Researcher: The target is the small ribosomal subunit protein bS20 from the Patescibacteria group: MPIKPAAFKALRQTKKRTARNTKIRSDLEALVRRVRKTAGSDAAKAADWFRQTVKAIDRAVQRGVLKKNTAARTKSRLAKLIKSAAKR

The starting design is a 94-residue minibinder: SDKEVDEIVDKIIEIIADGKDLKKKARTYLDEAKAKYDFSKELLYAVLDLLTLRLANYDDGSKEFDKLADALEKVLDSEDFSADDFIDAIVDAL

The two are predicted to dock like this:
């Protein structure tokens, strides 16, 4: 089922975001990138970055910046990445 | 690379935010990006992960963005992976 027009309308109408929420999300993106970058080369560092990322995700949920479903998906995706890289 | 992932995610968000000719613009851009970059599973998983975080700003509690993410992940997890299927899933959602 395609994304409802209301979801697209909200995205288009709220291009501007608060500086705080933007920074929290930008910091999360940076942490996700660090997990992805280190997963193939340094398992210990990747695990440490993953732990830090989980903490940041949980705090973002508490602050209402991130919804629970998105948080669960992001954690699951990163855990799978680390697990897949460890098999190499 | 991170730069390629950022460009793809930024452009998808830009197309959605512009709000005009979403399917056509998304198809045109993603076909061009596929021709320019290696649309490996690794690159597209990174796109999925970062796009999911970007769209979270606008999640109104509906399941629409979750359904998109589920569709993209299903394509990427497939044994018969195709970059065209990934592009189709995005275009179909818009």
């Amino acid at each position: 089922m395609p994304i409802k027009p209301a979801a697209f309308k909200a995205l288009r109408q709220t291009k501007k975001r608060t500086a705080r929420n933007t920074k929290i999300r930008s910091d999360l993106e940076a942490l996700v990138r660090r997990v992805r970058k280190t997963a193939g080369s340094d398992a210990a560092k990747a695990a440490d970055w993953f732990r830090q990322t989980v903490k940041a995700i949980d705090r973002a949920v508490q602050r209402g910046v991130l919804k629970k479903n998105t948080a669960a998906r992001t954690k699951s995706r990163l855990a799978k990445l680390i697990k897949s890289a460890a098999k190499r | 690379s991170d730069k390629e992932v950022d460009e793809i995610v930024d452009k998808i968000i830009e197309i959605i935010a512009d709000g005009k000719d979403l399917k056509k613009k998304a198809r045109t851009y993603l076909d061009e990006a596929k021709a320019k970059y290696d649309f490996s599973k690794e690159l597209l998983y990174a796109v999925l992960d970062l796009l999911t975080l970007r769209l979270a700003n606008y999640d109104d509690g509906s399941k629409e963005f979750d359904k998109l993410a589920d569709a993209l992940e299903k394509v990427l997890d497939s044994e018969d992976f195709s970059a065209d299927d990934f592009i189709d899933a995005i275009v179909d959602a818009l």

How does it sit?

Modeller: All structures and outcomes here come from computation, not experiment. The binder's third helix lies against target Glu29, Val32 and Arg33, with binder Asp49 forming salt bridges to target Arg36 and Arg77. The fourth helix offers acidic side chains to target Arg73, Arg77 and Lys80, while the first reaches target Phe8, Leu11, Arg33 and Lys37.

Researcher: The first step changes binder isoleucine 16 to leucine. The isoleucine, in the first helix, rests against target Phe8 and Leu11. Is this likely to strengthen binding?

Modeller: No, the prediction is neutral, so the starting design remains the current lead. Leucine keeps target Phe8 but loses Leu11. Its similar size and hydrophobicity probably make it an adequate substitute.

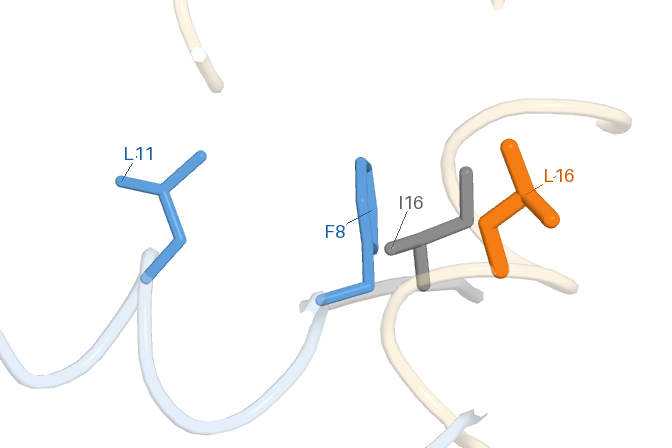
Isoleucine 16 to leucine beside target Phe8 and Leu11, with the old side chain gray, the new one orange and target residues blue. Dashes in these pictures mark polar contacts in a single prediction; the text goes by what most predictions agree on, which may be fewer bonds.

Researcher: Next come binder aspartate 49 to tyrosine and aspartate 66 to asparagine. The former bridges target Arg36 and Arg77; the latter, in the fourth helix, hydrogen-bonds to target Asn69 and Arg73. Might this variant bind more poorly?

Modeller: Yes, far poorer binding is expected. Tyrosine lies against target Val32, Thr74, Arg77 and Leu78, and asparagine against Arg73. That packing probably cannot repay the lost salt bridges and hydrogen bonds, though neither replacement is isolated.

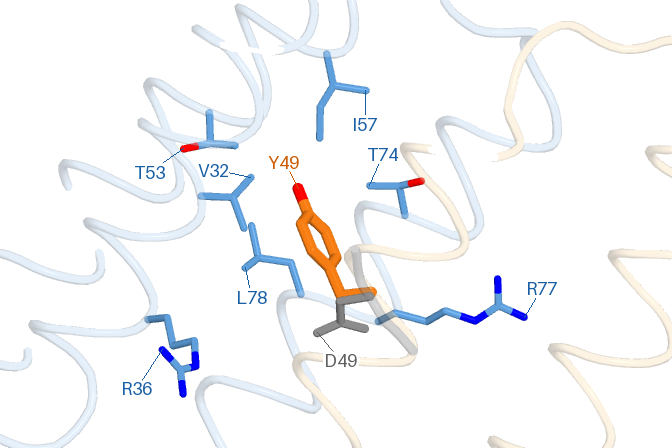
Aspartate 49 to tyrosine among target residues including Val32, Arg36 and Arg77.

Researcher: In the binder's third helix, take alanine 56 to leucine and asparagine 57 to glutamine. The alanine touches target Thr70, and the asparagine hydrogen-bonds to target Arg25. Would the pair be worth keeping?

Modeller: No, predicted binding declines. Leucine adds a backbone hydrogen bond with target Thr70, while glutamine touches target Arg25 and Leu66 without the old hydrogen bond. Binder Asp66 also loses target Asn69, so the larger side chains may disturb polar pairings.

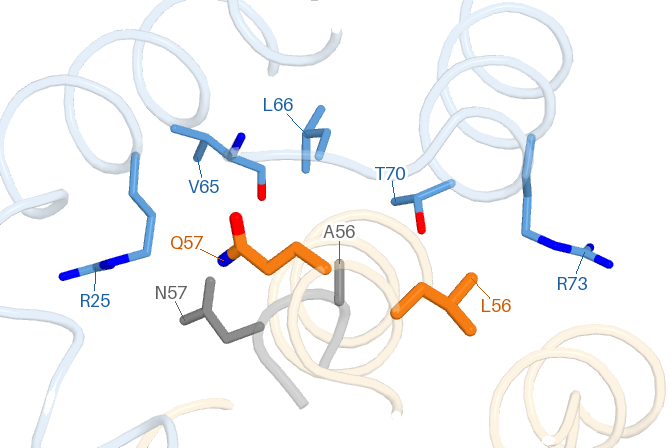
Alanine 56 to leucine and asparagine 57 to glutamine near target Arg25, Leu66 and Thr70, with the old binder overlaid on the new pose.

Researcher: How do binder aspartate 6 to proline and arginine 54 to lysine affect recognition? The aspartate pairs with target Arg33; the arginine pairs with target Glu29 but sits near Arg33's like charge.

Modeller: Recognition is predicted to suffer. Lysine keeps the salt bridge and avoids the like charge, but proline makes no lasting contact. Losing a charge pair and straining the first helix could explain it, although the two effects cannot be separated.

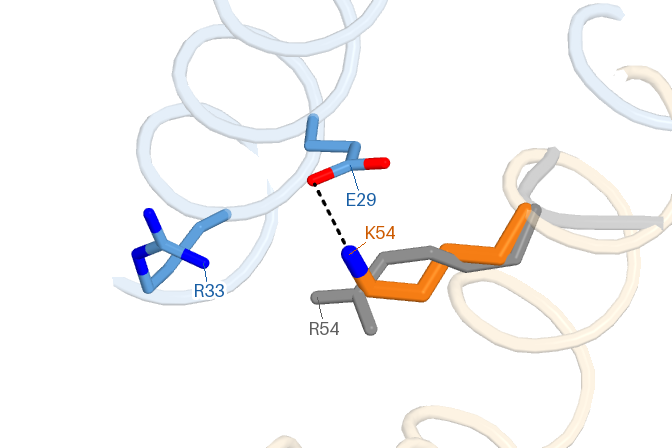
Arginine 54 to lysine beside target Glu29 and Arg33.

Researcher: In the binder's fourth helix, consider alanine 69 to lysine and aspartate 70 to tyrosine. Both originals contact target Arg73, the aspartate through a salt bridge. Is stronger binding likely?

Modeller: No, predicted binding is about the same. Lysine hydrogen-bonds to target Thr70, while tyrosine only grazes Arg73. Gain and loss may cancel, and the current lead stands.

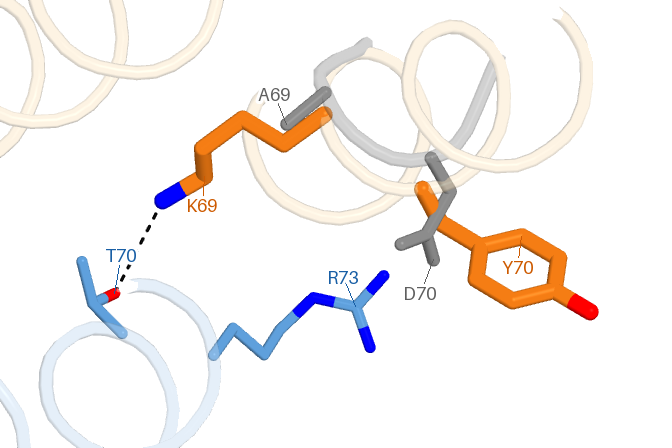
Alanine 69 to lysine and aspartate 70 to tyrosine beside target Thr70 and Arg73.

Researcher: Glycine 19 to tyrosine alters a binder loop residue that just brushes target Arg12. Might that bind more poorly?

Modeller: No, similar binding is expected. The ring settles against target Pro5 and Phe8, but this peripheral patch seems to offer little. The starting design still leads.

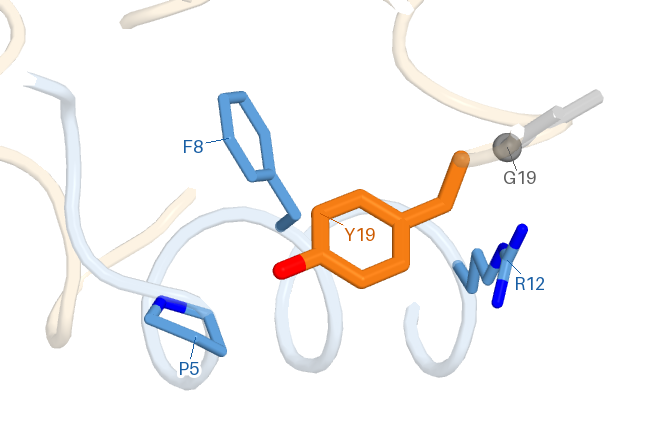
Glycine 19 to tyrosine with target Pro5, Phe8 and Arg12.

Researcher: Now binder aspartate 49 to tyrosine comes with leucine 94 to tryptophan. The aspartate bridges target Arg36 and Arg77, and the terminal leucine touches target Phe8. Would these be worth keeping?

Modeller: No, predicted binding declines sharply. The binder cannot be placed reliably, so contacts offer no explanation. Both variants with tyrosine at 49 fare much worse, which suggests the aspartate matters.

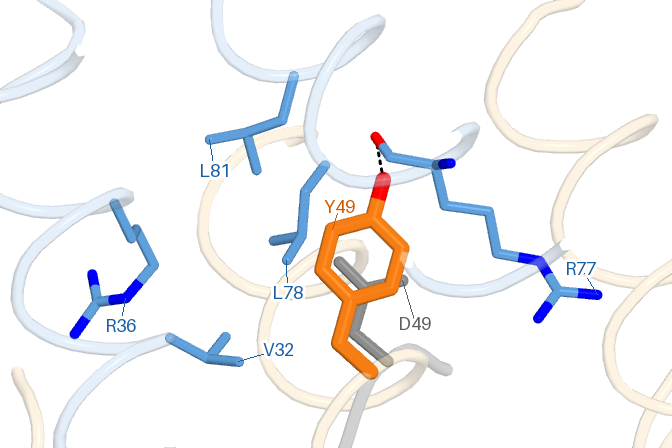
Aspartate 49 to tyrosine with target residues including Val32, Arg36 and Arg77.

Researcher: Help me understand binder alanine 46 to serine with alanine 69 to isoleucine. The alanines rest against target Arg36 and Arg73, respectively. What happens to recognition?

Modeller: Predicted recognition improves, and this becomes the current lead. Serine only skims target Arg36, and isoleucine skims Arg73 and Arg77. Binder Asp2 gains a salt bridge to target Arg33, but other contacts disappear. The local contacts do not explain the gain, and neither replacement can take sole credit.

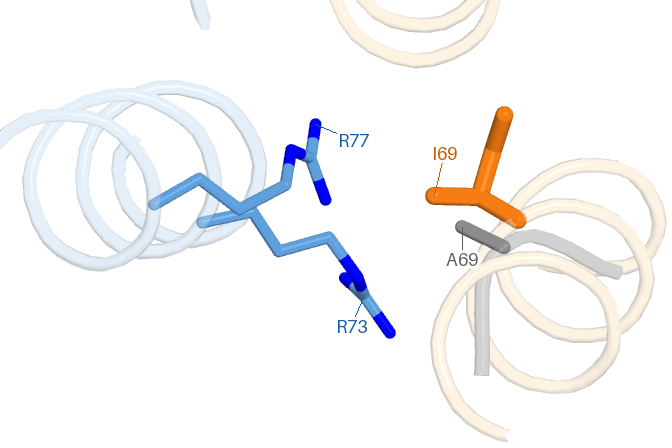
Alanine 69 to isoleucine beside target Arg73 and Arg77.

Researcher: Next is leucine 50 to isoleucine in the binder's third helix. In the current lead, the leucine touches target Glu29. Is this likely to strengthen binding?

Modeller: Yes, that is the prediction, and it is carried forward. Isoleucine contacts both target Glu29 and Arg33. Branching nearer the backbone may fit better against the hydrocarbon stems of those charged side chains.

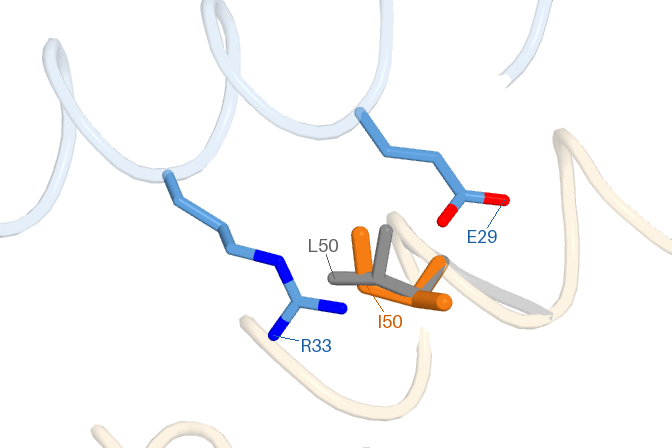
Leucine 50 to isoleucine beside target Glu29 and Arg33.

Researcher: On the same helix, threonine 52 to aspartate replaces a residue that hydrogen-bonds to target Arg77. Might poorer binding be expected?

Modeller: No, it is predicted to bind better and becomes the current lead. Aspartate forms salt bridges with target Arg73 and Arg77. A negative charge probably suits two neighbouring arginines better than a neutral hydroxyl does.

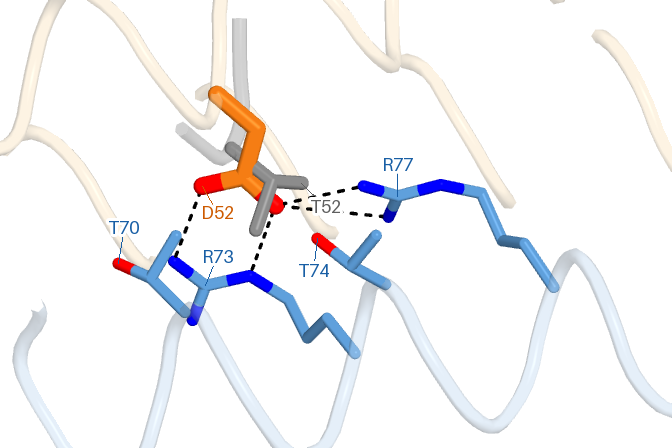
Threonine 52 to aspartate among target Thr70, Arg73, Thr74 and Arg77.

Researcher: Consider glutamate 73 to asparagine in the binder's fourth helix. The glutamate forms salt bridges with target Arg77 and Lys80. Would that be worth keeping?

Modeller: Not especially; predicted binding barely changes. Asparagine hydrogen-bonds to target Arg77, and binder Asp70 gains a salt bridge to target Arg73, perhaps compensating for those lost.

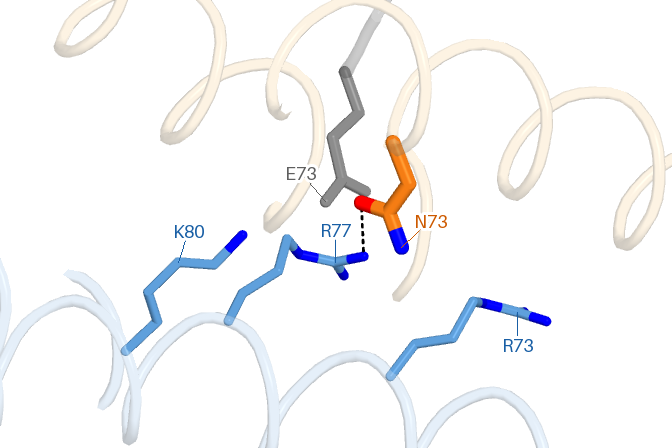
Binder glutamate 73 to asparagine near target Arg73, Arg77 and Lys80.

Researcher: What does binder isoleucine 69 to leucine do for recognition? The isoleucine now lies against target Arg73.

Modeller: Modelled recognition looks essentially the same, so isoleucine stays. Leucine meets the same arginine, suggesting that either hydrophobic shape serves here.

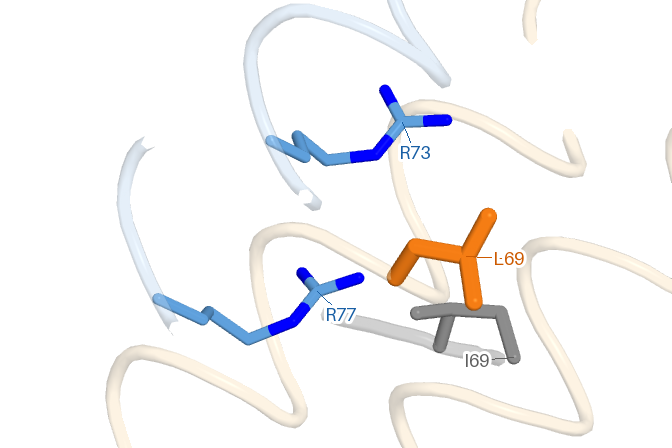
Isoleucine 69 to leucine beside target Arg73 and Arg77.

Researcher: In the binder's third helix, leucine 48 to tryptophan replaces a residue resting on target Arg77. Is it likely to strengthen binding?

Modeller: No, it is predicted to weaken it. Tryptophan still touches that arginine, but binder Glu73 loses its salt bridge to it, and binder Asp66 loses its hydrogen bond to target Asn69. The bulky ring may disrupt the surrounding polar network.

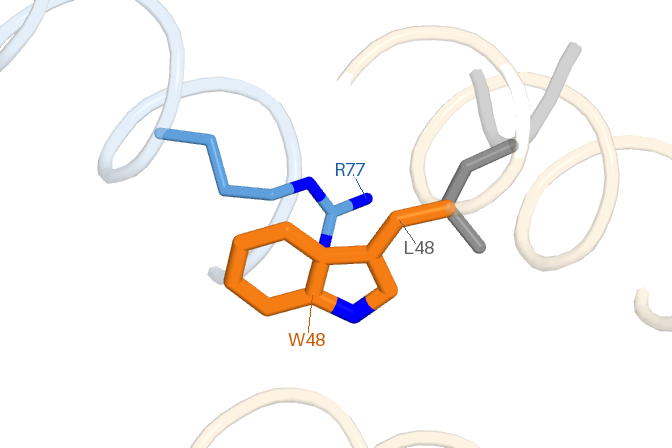
Leucine 48 to tryptophan beside target Arg77.

Researcher: Take binder isoleucine 50 to tyrosine, where the isoleucine contacts target Glu29 and Arg33. Might that bind more poorly?

Modeller: Yes, poorer binding is expected. Tyrosine keeps both neighbours, but binder Asp6 loses its salt bridge to target Arg33. This site seems to prefer a compact branched side chain to a large ring.

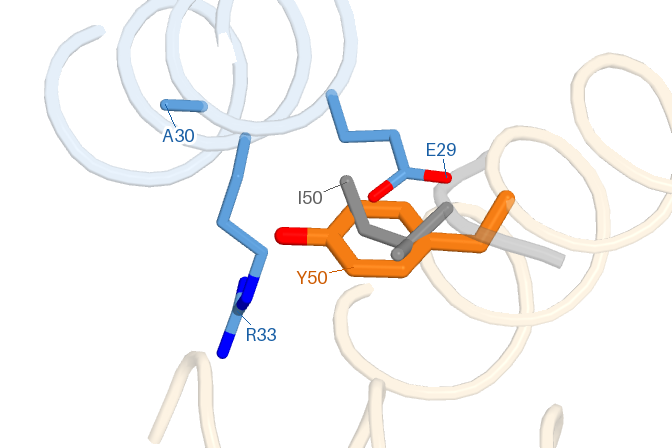
Isoleucine 50 to tyrosine with target Glu29, Ala30 and Arg33.

Researcher: Tyrosine 45 to arginine and leucine 53 to alanine both alter the binder's third helix. The tyrosine touches target Arg36, and the leucine target Glu29 and Leu66. Are they worth adopting?

Modeller: No, computed binding declines. Arginine hardly reaches target Arg36, and alanine only brushes Thr70. Lost packing, added positive charge near a basic surface, or both could be responsible.

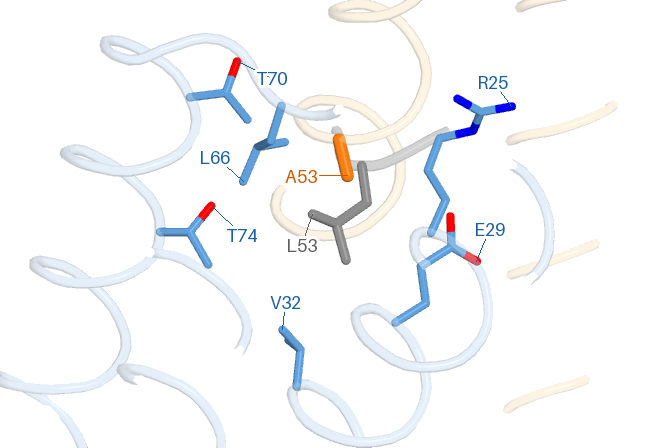
Leucine 53 to alanine among target residues including Glu29, Leu66 and Thr70.

Researcher: How does alanine 17 to glutamine, in the binder's first helix, affect recognition? The alanine now makes only glancing contact with target Arg12.

Modeller: Predicted recognition is essentially unchanged, and alanine stays. Glutamine reaches target Leu11, but contact with this region again appears to add little.

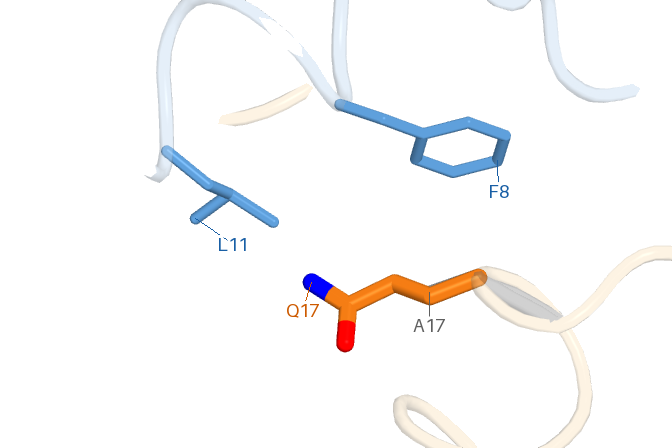
Alanine 17 to glutamine near target Phe8 and Leu11, with the old binder overlaid on the new pose.

Researcher: Consider binder leucine 53 to phenylalanine, with the leucine lying against target Glu29 and Leu66. Is stronger binding likely?

Modeller: No, the prediction is neutral, so leucine stays. The ring keeps both partners and adds target Leu28, Val32, Thr70 and Thr74. There seems to be room for it, but leucine may already supply the useful packing.

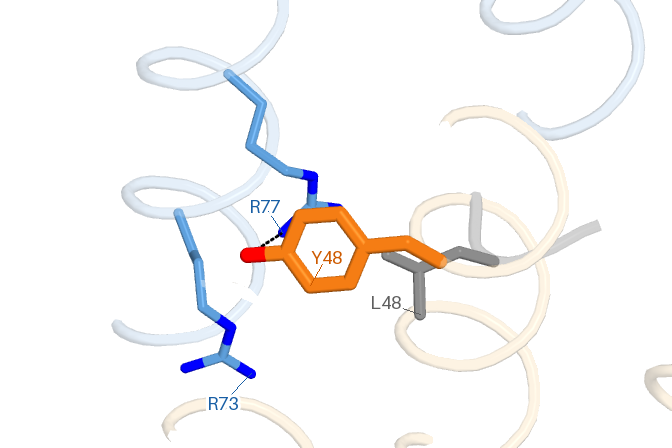
Leucine 48 to tyrosine, a separate replacement, beside target Arg73 and Arg77.

Researcher: Just before that phenylalanine step, and on the same current lead, comes binder leucine 48 to tyrosine with aspartate 70 to alanine. The leucine rests on target Arg77, and the aspartate grazes target Arg73. Might this pair bind more poorly?

Modeller: Yes, far poorer binding is expected. Tyrosine hydrogen-bonds to target Arg77, while alanine has no stable contact. As with tryptophan at 48, binder Asp66 loses target Asn69 and binder Glu73 loses packing against Arg77. A ring here may be disruptive, unlike the one at 53, though removing a negative charge could also contribute.

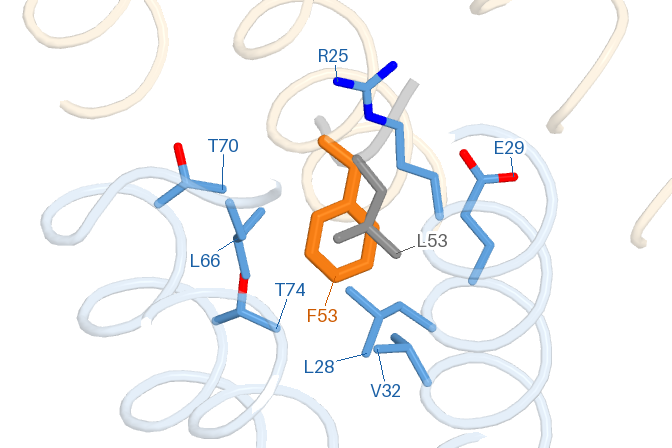
Leucine 53 to phenylalanine among target residues including Leu28, Val32, Leu66 and Thr74.

Researcher: Binder asparagine 57 to glutamate replaces a hydrogen bond partner of target Arg25. Would it be worth keeping?

Modeller: Not especially; predicted binding barely changes. Glutamate forms salt bridges with target Arg17 and Arg25, but the cost of stripping water from those charges may offset the attraction.

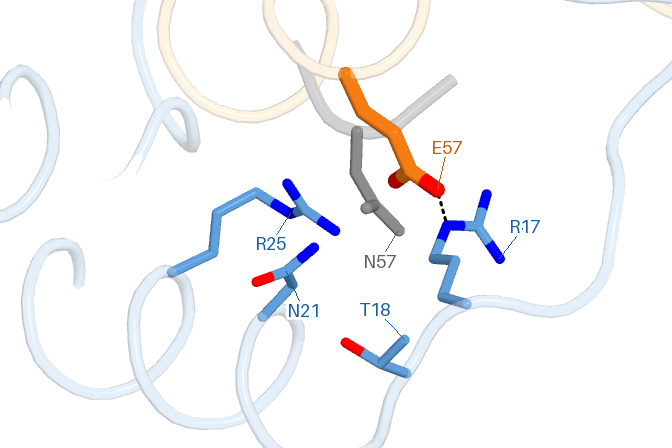
Asparagine 57 to glutamate with target Arg17, Thr18, Asn21 and Arg25.

Researcher: Which design comes out best overall?

Modeller: The one carrying alanine 46 to serine, leucine 50 to isoleucine, threonine 52 to aspartate and alanine 69 to isoleucine. It is predicted to bind far better than the start, with a confidently modelled interface.

Its sequence is: SDKEVDEIVDKIIEIIADGKDLKKKARTYLDEAKAKYDFSKELLYSVLDILDLRLANYDDGSKEFDKLIDALEKVLDSEDFSADDFIDAIVDAL

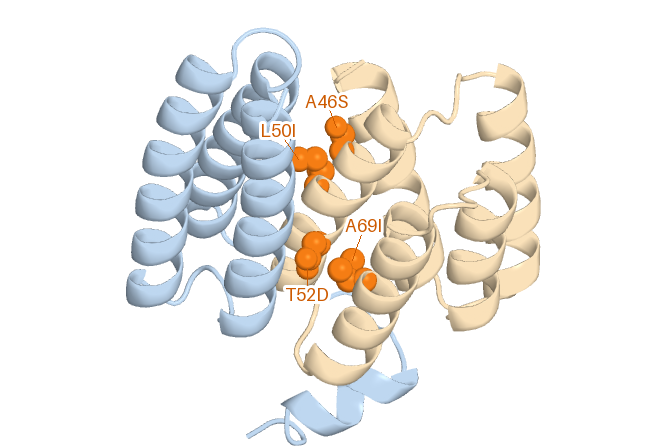
The whole final complex, with the target pale blue, the binder pale orange and side chains that differ from the start as orange spheres.

Researcher: What does this target want from a binder?

Modeller: The predictions favor acidic side chains facing its clustered arginines. Binder Asp49 pairs with target Arg36 and Arg77, and binder Asp52 with target Arg73 and Arg77. Binder Asp2 and Asp6 hold target Arg33, while binder Asp66 engages target Asn69 and Arg73. Not every salt bridge pays, since binder positions 57 and 73 each do about as well with asparagine as with glutamate.

Between the charges, the predictions favor medium-sized hydrophobic residues on the binder: leucine at 48, isoleucine at 50, and either at 69. Position 53 accepts leucine or phenylalanine.

They argue against aromatic rings at binder positions 48, 49 and 50, although the evidence at 49 comes only from paired replacements. With the same caveat, they discourage proline at 6, leucine at 56 with glutamine at 57, and arginine at 45 with alanine at 53. Extra contacts near target Phe8 and Leu11 bring no predicted gain.